The binder covered a surface of the molecular chaperone DnaJ from Bacillota that had two parts: an extended stretch at the start of the chain, including a short strand, and a helical face bearing leucines among charged residues.

Target sequence: MDEIMNLTKCDFNKCLNDFCSLIKLKIDLGNIDECMELVKEKMKDYPDSPVPHNLLGILMEIRGNHLLAMKHFRAAWALDPCYEPASKNLDNLAMYGTNKKYIFS

Starting minibinder, 92 residues: MKEYEIEVRIPSKNYSVRFPIEEKNRKEARKLFEELSTIFYFVFHAGKLSIEEAVKIIAKRFGLSEEQIKEMREFFEKAKGQEVTAILRKLN

Predicted complex (target, then binder):
């Protein structure tokens, strides 16, 4: 059965969920430094949110800084223990360097 | 792996581009299909992706050839100011 979507009428929230999607797309472009700056700026706007920390964790892991990545995932967990992306990233990335799955949201 | 096809269309111009995808099930194919909606949103509604950035992302995620990349770039240029629809089909 065919699924049909109108791509010009789709309305997305302008909140942190839209931001996670944008970061994911920009990572595909290879603009890691730009993503780091965007996420750090977003963290200033949402200091109590786990979301920017989870995204920094992903970016740090991509750049090969595993220790800082784990610190940020734990910070996201500390800010919101119910924020599943951070706990899933901690589990997925703690022991594996080659089959990395990043949970953005 | 199962075969799916995504078709993006500009009905007003009777113009479309098709590309195949392979995924293990429909749920995974739908995730890719929904990412297309996100990309179009950021290009045409939010203005946070350029056409070149969008085409590069789509090419990487869907494994487009250089010919398909040119076709997709043309699609985005033609889609300016137009209604765009997309279709996800299971091929077999």

All structures and binding outcomes described here came from computation, and none was measured.

In the starting model, the binder's third strand and the loop before it paired with the target backbone at Glu3, Met5 and Leu7. Its first helix lay against target Met5, Leu7, Leu22 and Leu25, while its second reached Leu25 and Leu29. Each mutant was built on the current lead, the best design up to that point, and compared with it.

The first mutant, with leucine in place of Glu83, came out behind in the prediction. This binder loop glutamate had hydrogen-bonded to target Asn6, which a leucine side chain cannot do. Losing that bond may have mattered, but the mutant's pose was too uncertain to tell.

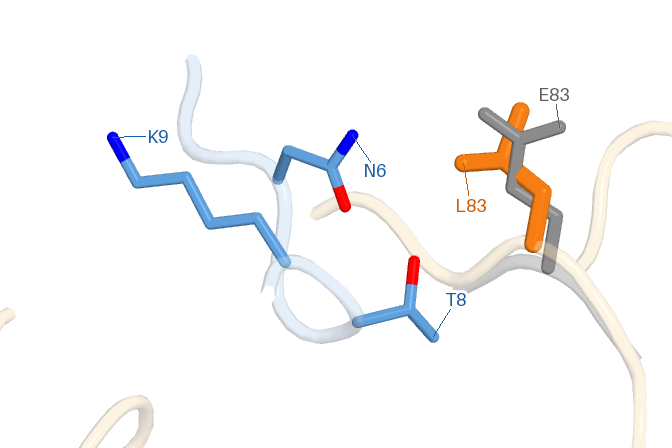
Leucine in place of Glu83 near target Asn6, Thr8 and Lys9, with the old side chain gray, the new one orange and target residues blue. These views use one predicted model apiece and draw its polar contacts as dashes; the description keeps to bonds found in a majority of the models.

Leucine in place of His45, in the first helix, left predicted binding about level. The histidine had rested against target Thr8 and hydrogen-bonded to its backbone. No reliable placement emerged to show what leucine did instead.

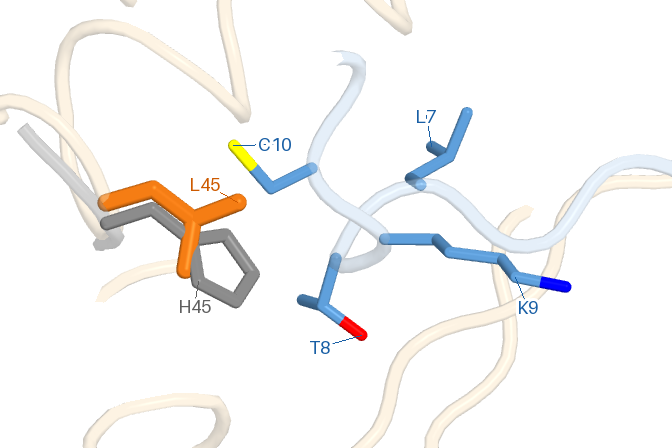
Leucine in place of His45, with target Leu7, Thr8, Lys9 and Cys10.

With aspartate in place of Ser37, also in the first helix, the prediction hardly moved. Serine had only grazed the target, whereas aspartate lay against its Met5 and Leu7. A charge beside nonpolar side chains may have offset the closer fit.

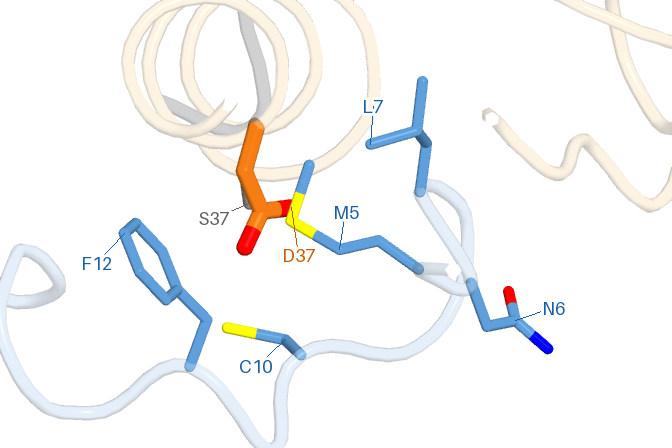
Aspartate in place of Ser37, with target Met5, Leu7, Cys10 and Phe12.

Leucine in place of Ile57 was predicted to improve binding. Both side chains reached from the second helix to target Leu25 and Leu29, so leucine's different branching perhaps fitted that nonpolar patch better. Elsewhere, binder Tyr41 gained a hydrogen bond to target Asp18, and binder Leu88 stopped packing against target Glu3. This mutant became the current lead.

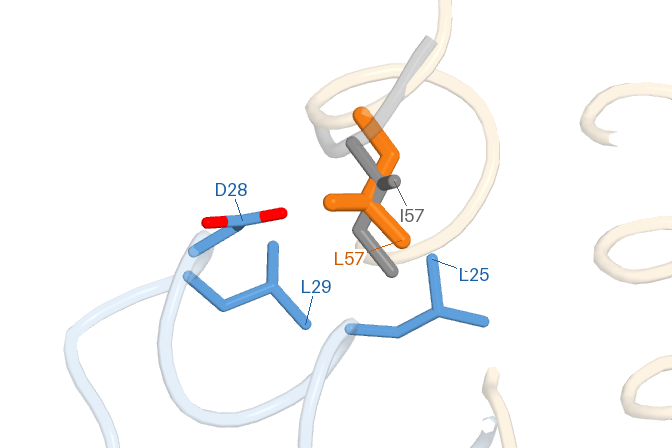
Leucine in place of Ile57, with target Leu25, Asp28 and Leu29.

Isoleucine in place of Thr38 made no appreciable difference to the prediction. Old and new residues alike only brushed target Ser21 and Leu25 from the first helix, so the more hydrophobic side chain apparently found little to bury.

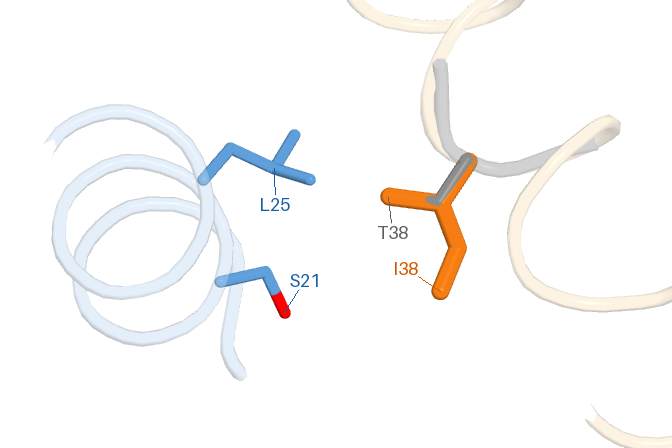
Isoleucine in place of Thr38, with target Ser21 and Leu25.

A mutant with phenylalanine in place of Lys60, in the second helix, scored about even with the current lead. Lysine's hydrogen bond to the backbone of target Asp28 disappeared, and the ring found no lasting partner. That bond seemed to contribute little.

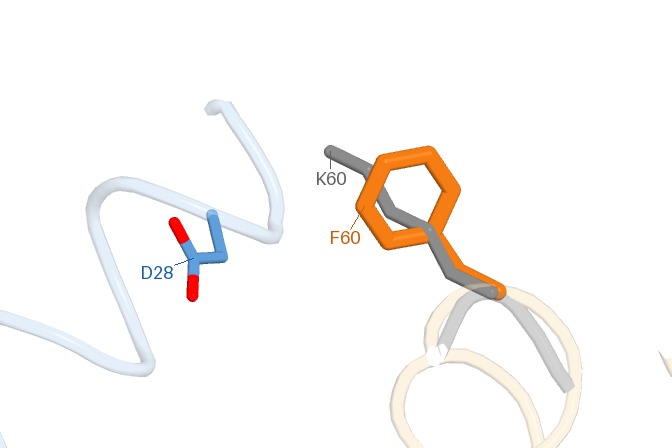
Phenylalanine in place of Lys60, with target Asp28.

For threonine in place of Ile39, the predicted effect was negative. Isoleucine had leaned from the first helix onto target Leu25, and a smaller, more polar residue would plausibly cover it less well. The mutant could not be positioned reliably enough to check.

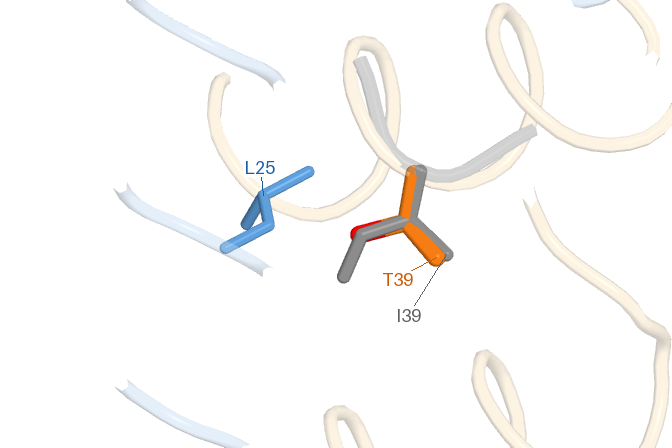
Threonine in place of Ile39, with target Leu25.

Methionine in place of Glu34 was neutral in the prediction. This first-helix position went from skimming target Met5 to packing against it, a reminder that an added contact need not bring a predicted gain.

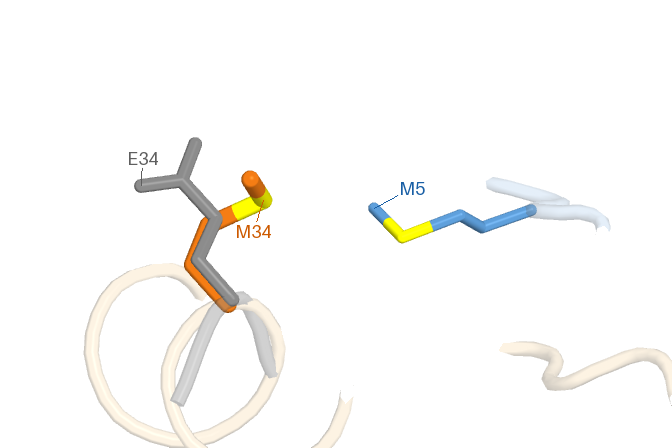
Methionine in place of Glu34, with target Met5.

Serine in place of His45 gave much the same predicted binding as the current lead. Histidine's hydrogen bond and its packing on target Thr8 and Cys10 gave way to a glancing touch on Thr8. New packing of binder Glu83 and Thr85 against target Asn6 may have compensated.

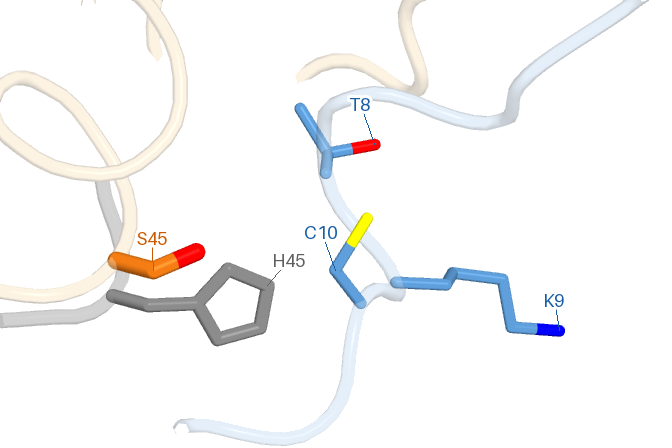
Serine in place of His45, with target Thr8, Lys9 and Cys10.

Lysine in place of Tyr41 came out ahead in the prediction. From the first helix, tyrosine had touched target Cys10 and hydrogen-bonded to Asp18. Lysine instead lay along target Met5 and Leu7, as its long hydrocarbon stem allows. Binder Phe44 and His45 also gained contacts around target Leu7, although binder Arg61 lost its salt bridge to target Asp28. The benefit may have come from closer seating on the extended stretch. Lys41 joined Leu57 in the current lead.

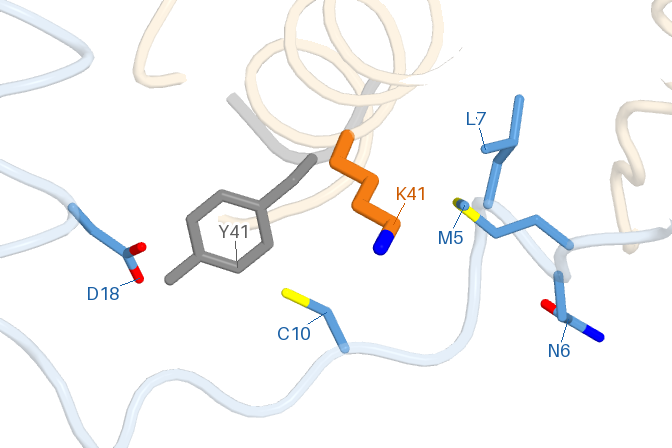
Lysine in place of Tyr41, with target Met5, Leu7, Cys10 and Asp18.

The next mutant combined glutamate in place of Ser37, glutamate in place of His45 and isoleucine in place of Leu57, and it scored far below the current lead in the prediction. The old residues had touched target Met5, the Leu7 to Phe12 loop and the leucine patch, respectively. The new ones had no dependable pose. Adding acids to an already acidic target while undoing an earlier gain could explain the drop, but no single swap could be blamed.

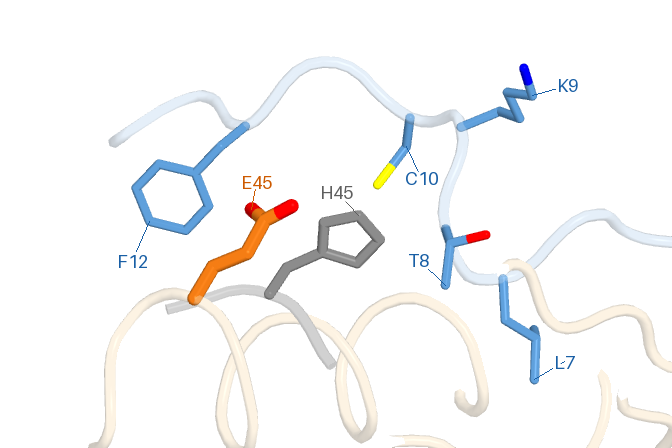
Glutamate in place of His45, with target Leu7, Thr8, Cys10 and Phe12.

With isoleucine in place of His45, the predicted effect was positive. Histidine's hydrogen bonds to the backbone of target Leu7 and Thr8 were traded for packing on Leu7, with contact to Thr8 and Phe12 retained. Binder Lys41 and Ala46 also reached target Phe12. Hydrophobicity alone was an incomplete explanation, since leucine had been neutral here. Isoleucine's shape, or the presence of Lys41, may have made the difference. The swap was kept.

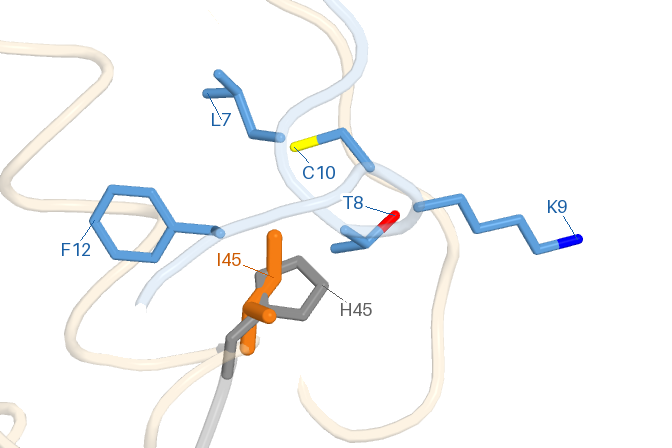
Isoleucine in place of His45, with target Leu7, Thr8, Cys10 and Phe12.

Tyrosine in place of Arg61, in the second helix, was predicted to impair binding. Arginine had no persistent contact at this stage, while tyrosine packed on target Leu25 and hydrogen-bonded to Asp28. However, binder Lys41, Ala46 and Leu49 lost their contacts with target Leu7, Asn13 and Lys26, respectively. Accommodating the ring may have cost more than it returned.

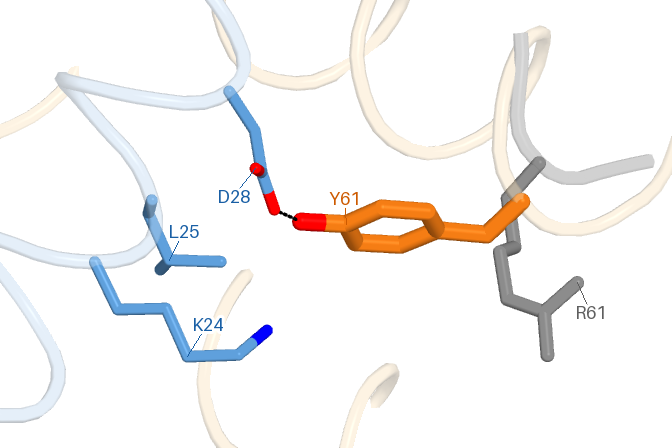
Tyrosine in place of Arg61, with target Lys24, Leu25 and Asp28.

Leucine in place of Phe33 came out far behind in the prediction. Both residues packed from the first helix against target Glu3 and Met5, and the few contact changes elsewhere did not explain so large a loss. The broad aromatic ring possibly filled the space beside the paired strands in a way leucine could not.

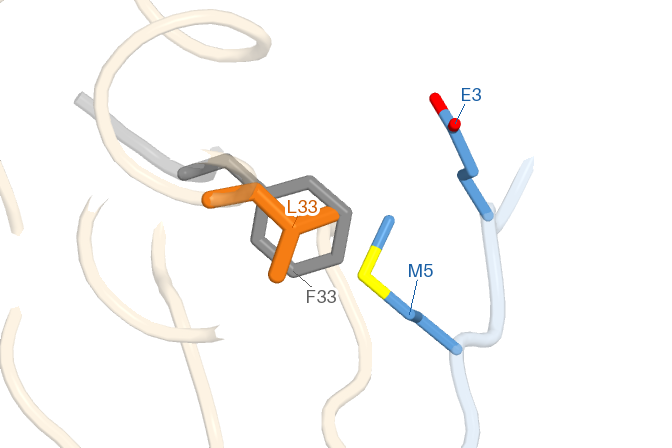
Leucine in place of Phe33, with target Glu3 and Met5.

Together, leucine in place of Phe33, arginine in place of Ser37 and tyrosine in place of Phe42 had a strongly negative predicted effect. Binder Phe42 had sat in the first helix against target Phe12, Ser21, Leu22 and Leu25, but the mutant's contacts could not be established. Because Leu33 alone had caused a large drop, the result said little about its companions.

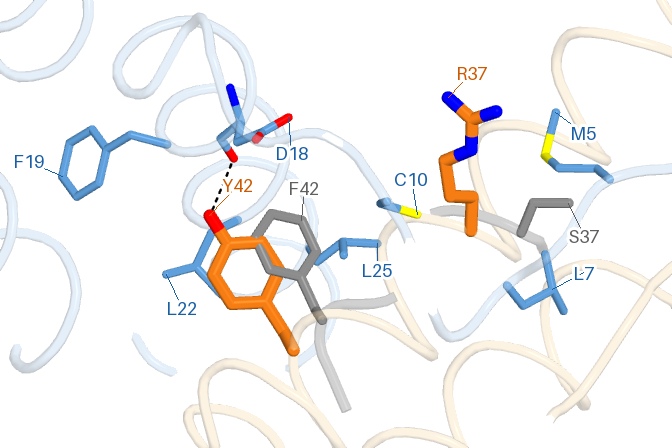
Tyrosine in place of Phe42 and arginine in place of Ser37, with target Met5, Leu7, Asp18, Phe19 and Leu22.

Arginine in place of Ser37, isoleucine in place of Thr38 and tyrosine in place of Phe42 together scored above the current lead in the prediction. Where serine had hardly reached, arginine lay along target Met5 and Leu7 and formed a salt bridge with Asp18. Position 38 shifted from target Phe12 to Asp18, Ser21 and Leu25. Tyrosine stayed on target Leu22 and hydrogen-bonded to the backbone of Phe19. Binder Lys41 also paired with target Asp18, while binder Ile39 left target Leu25.

Positive charge around that aspartate was a plausible source of the gain, but the credit belonged to the set, especially as Ile38 alone had been neutral in an earlier design. All three swaps were carried forward.

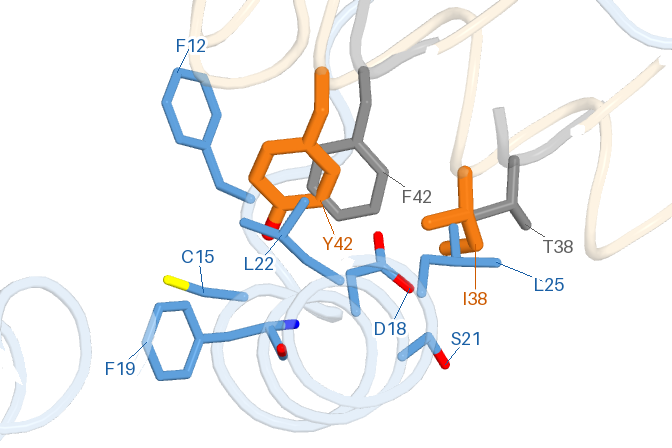
Tyrosine in place of Phe42 and isoleucine in place of Thr38, with target Phe12, Asp18, Phe19, Ser21, Leu22 and Leu25.

Tyrosine in place of Val84 scored below the current lead in the prediction. This loop position kept its backbone pairing with target Leu7 and its packing on Leu7 and Thr8, but lost a hydrogen bond to Thr8. Binder Glu83 also let go of target Asn6, and binder Ile45 of target Thr8, suggesting that the bulky ring disturbed its neighbours.

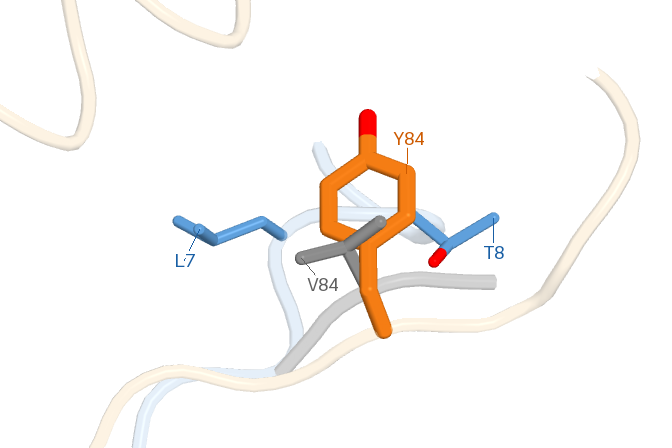
Tyrosine in place of Val84, with target Leu7 and Thr8.

The best design overall therefore carried Arg37, Ile38, Lys41, Tyr42, Ile45 and Leu57. It came out far ahead of the starting binder in the prediction, with a confidently modelled interface.

Final sequence: MKEYEIEVRIPSKNYSVRFPIEEKNRKEARKLFEELRIIFKYVFIAGKLSIEEAVKLIAKRFGLSEEQIKEMREFFEKAKGQEVTAILRKLN

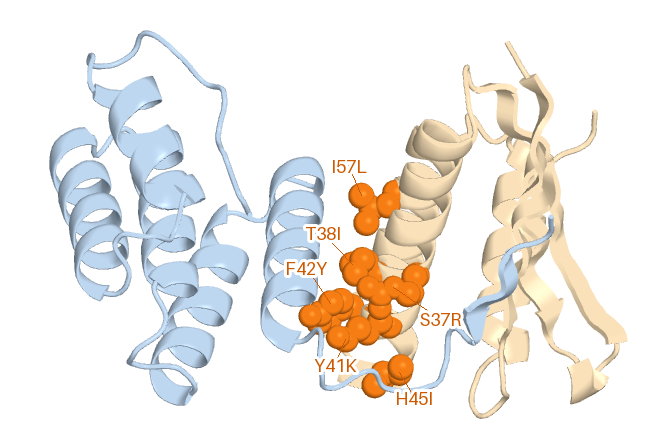
The final complex, with the target pale blue, the binder pale orange and side chains that differ from the start as orange spheres.

Along the target's extended stretch, the predictions favored backbone pairing through binder Val84, Ala86 and Leu88, with an aromatic ring at 33 against target Glu3 and Met5. They preferred compact valine at 84, glutamate at 83 for target Asn6, and isoleucine at 45 against the loop around target Thr8. Binder Arg26, Arg30 and Arg89 paired with target Glu3 and Asp2 in both the starting and final models, though they were never varied.

On the helical face, the predictions favored leucine at 57 against target Leu25 and Leu29, and long basic side chains at 37 and 41, which ended up beside target Asp18. Ile38 and Tyr42, favored as a set with Arg37, covered target Leu25 and Leu22. The swaps to avoid, by these predictions, were leucine at 33 or 83, threonine at 39, tyrosine at 61 or 84, and glutamates at 37 and 45 combined with isoleucine at 57.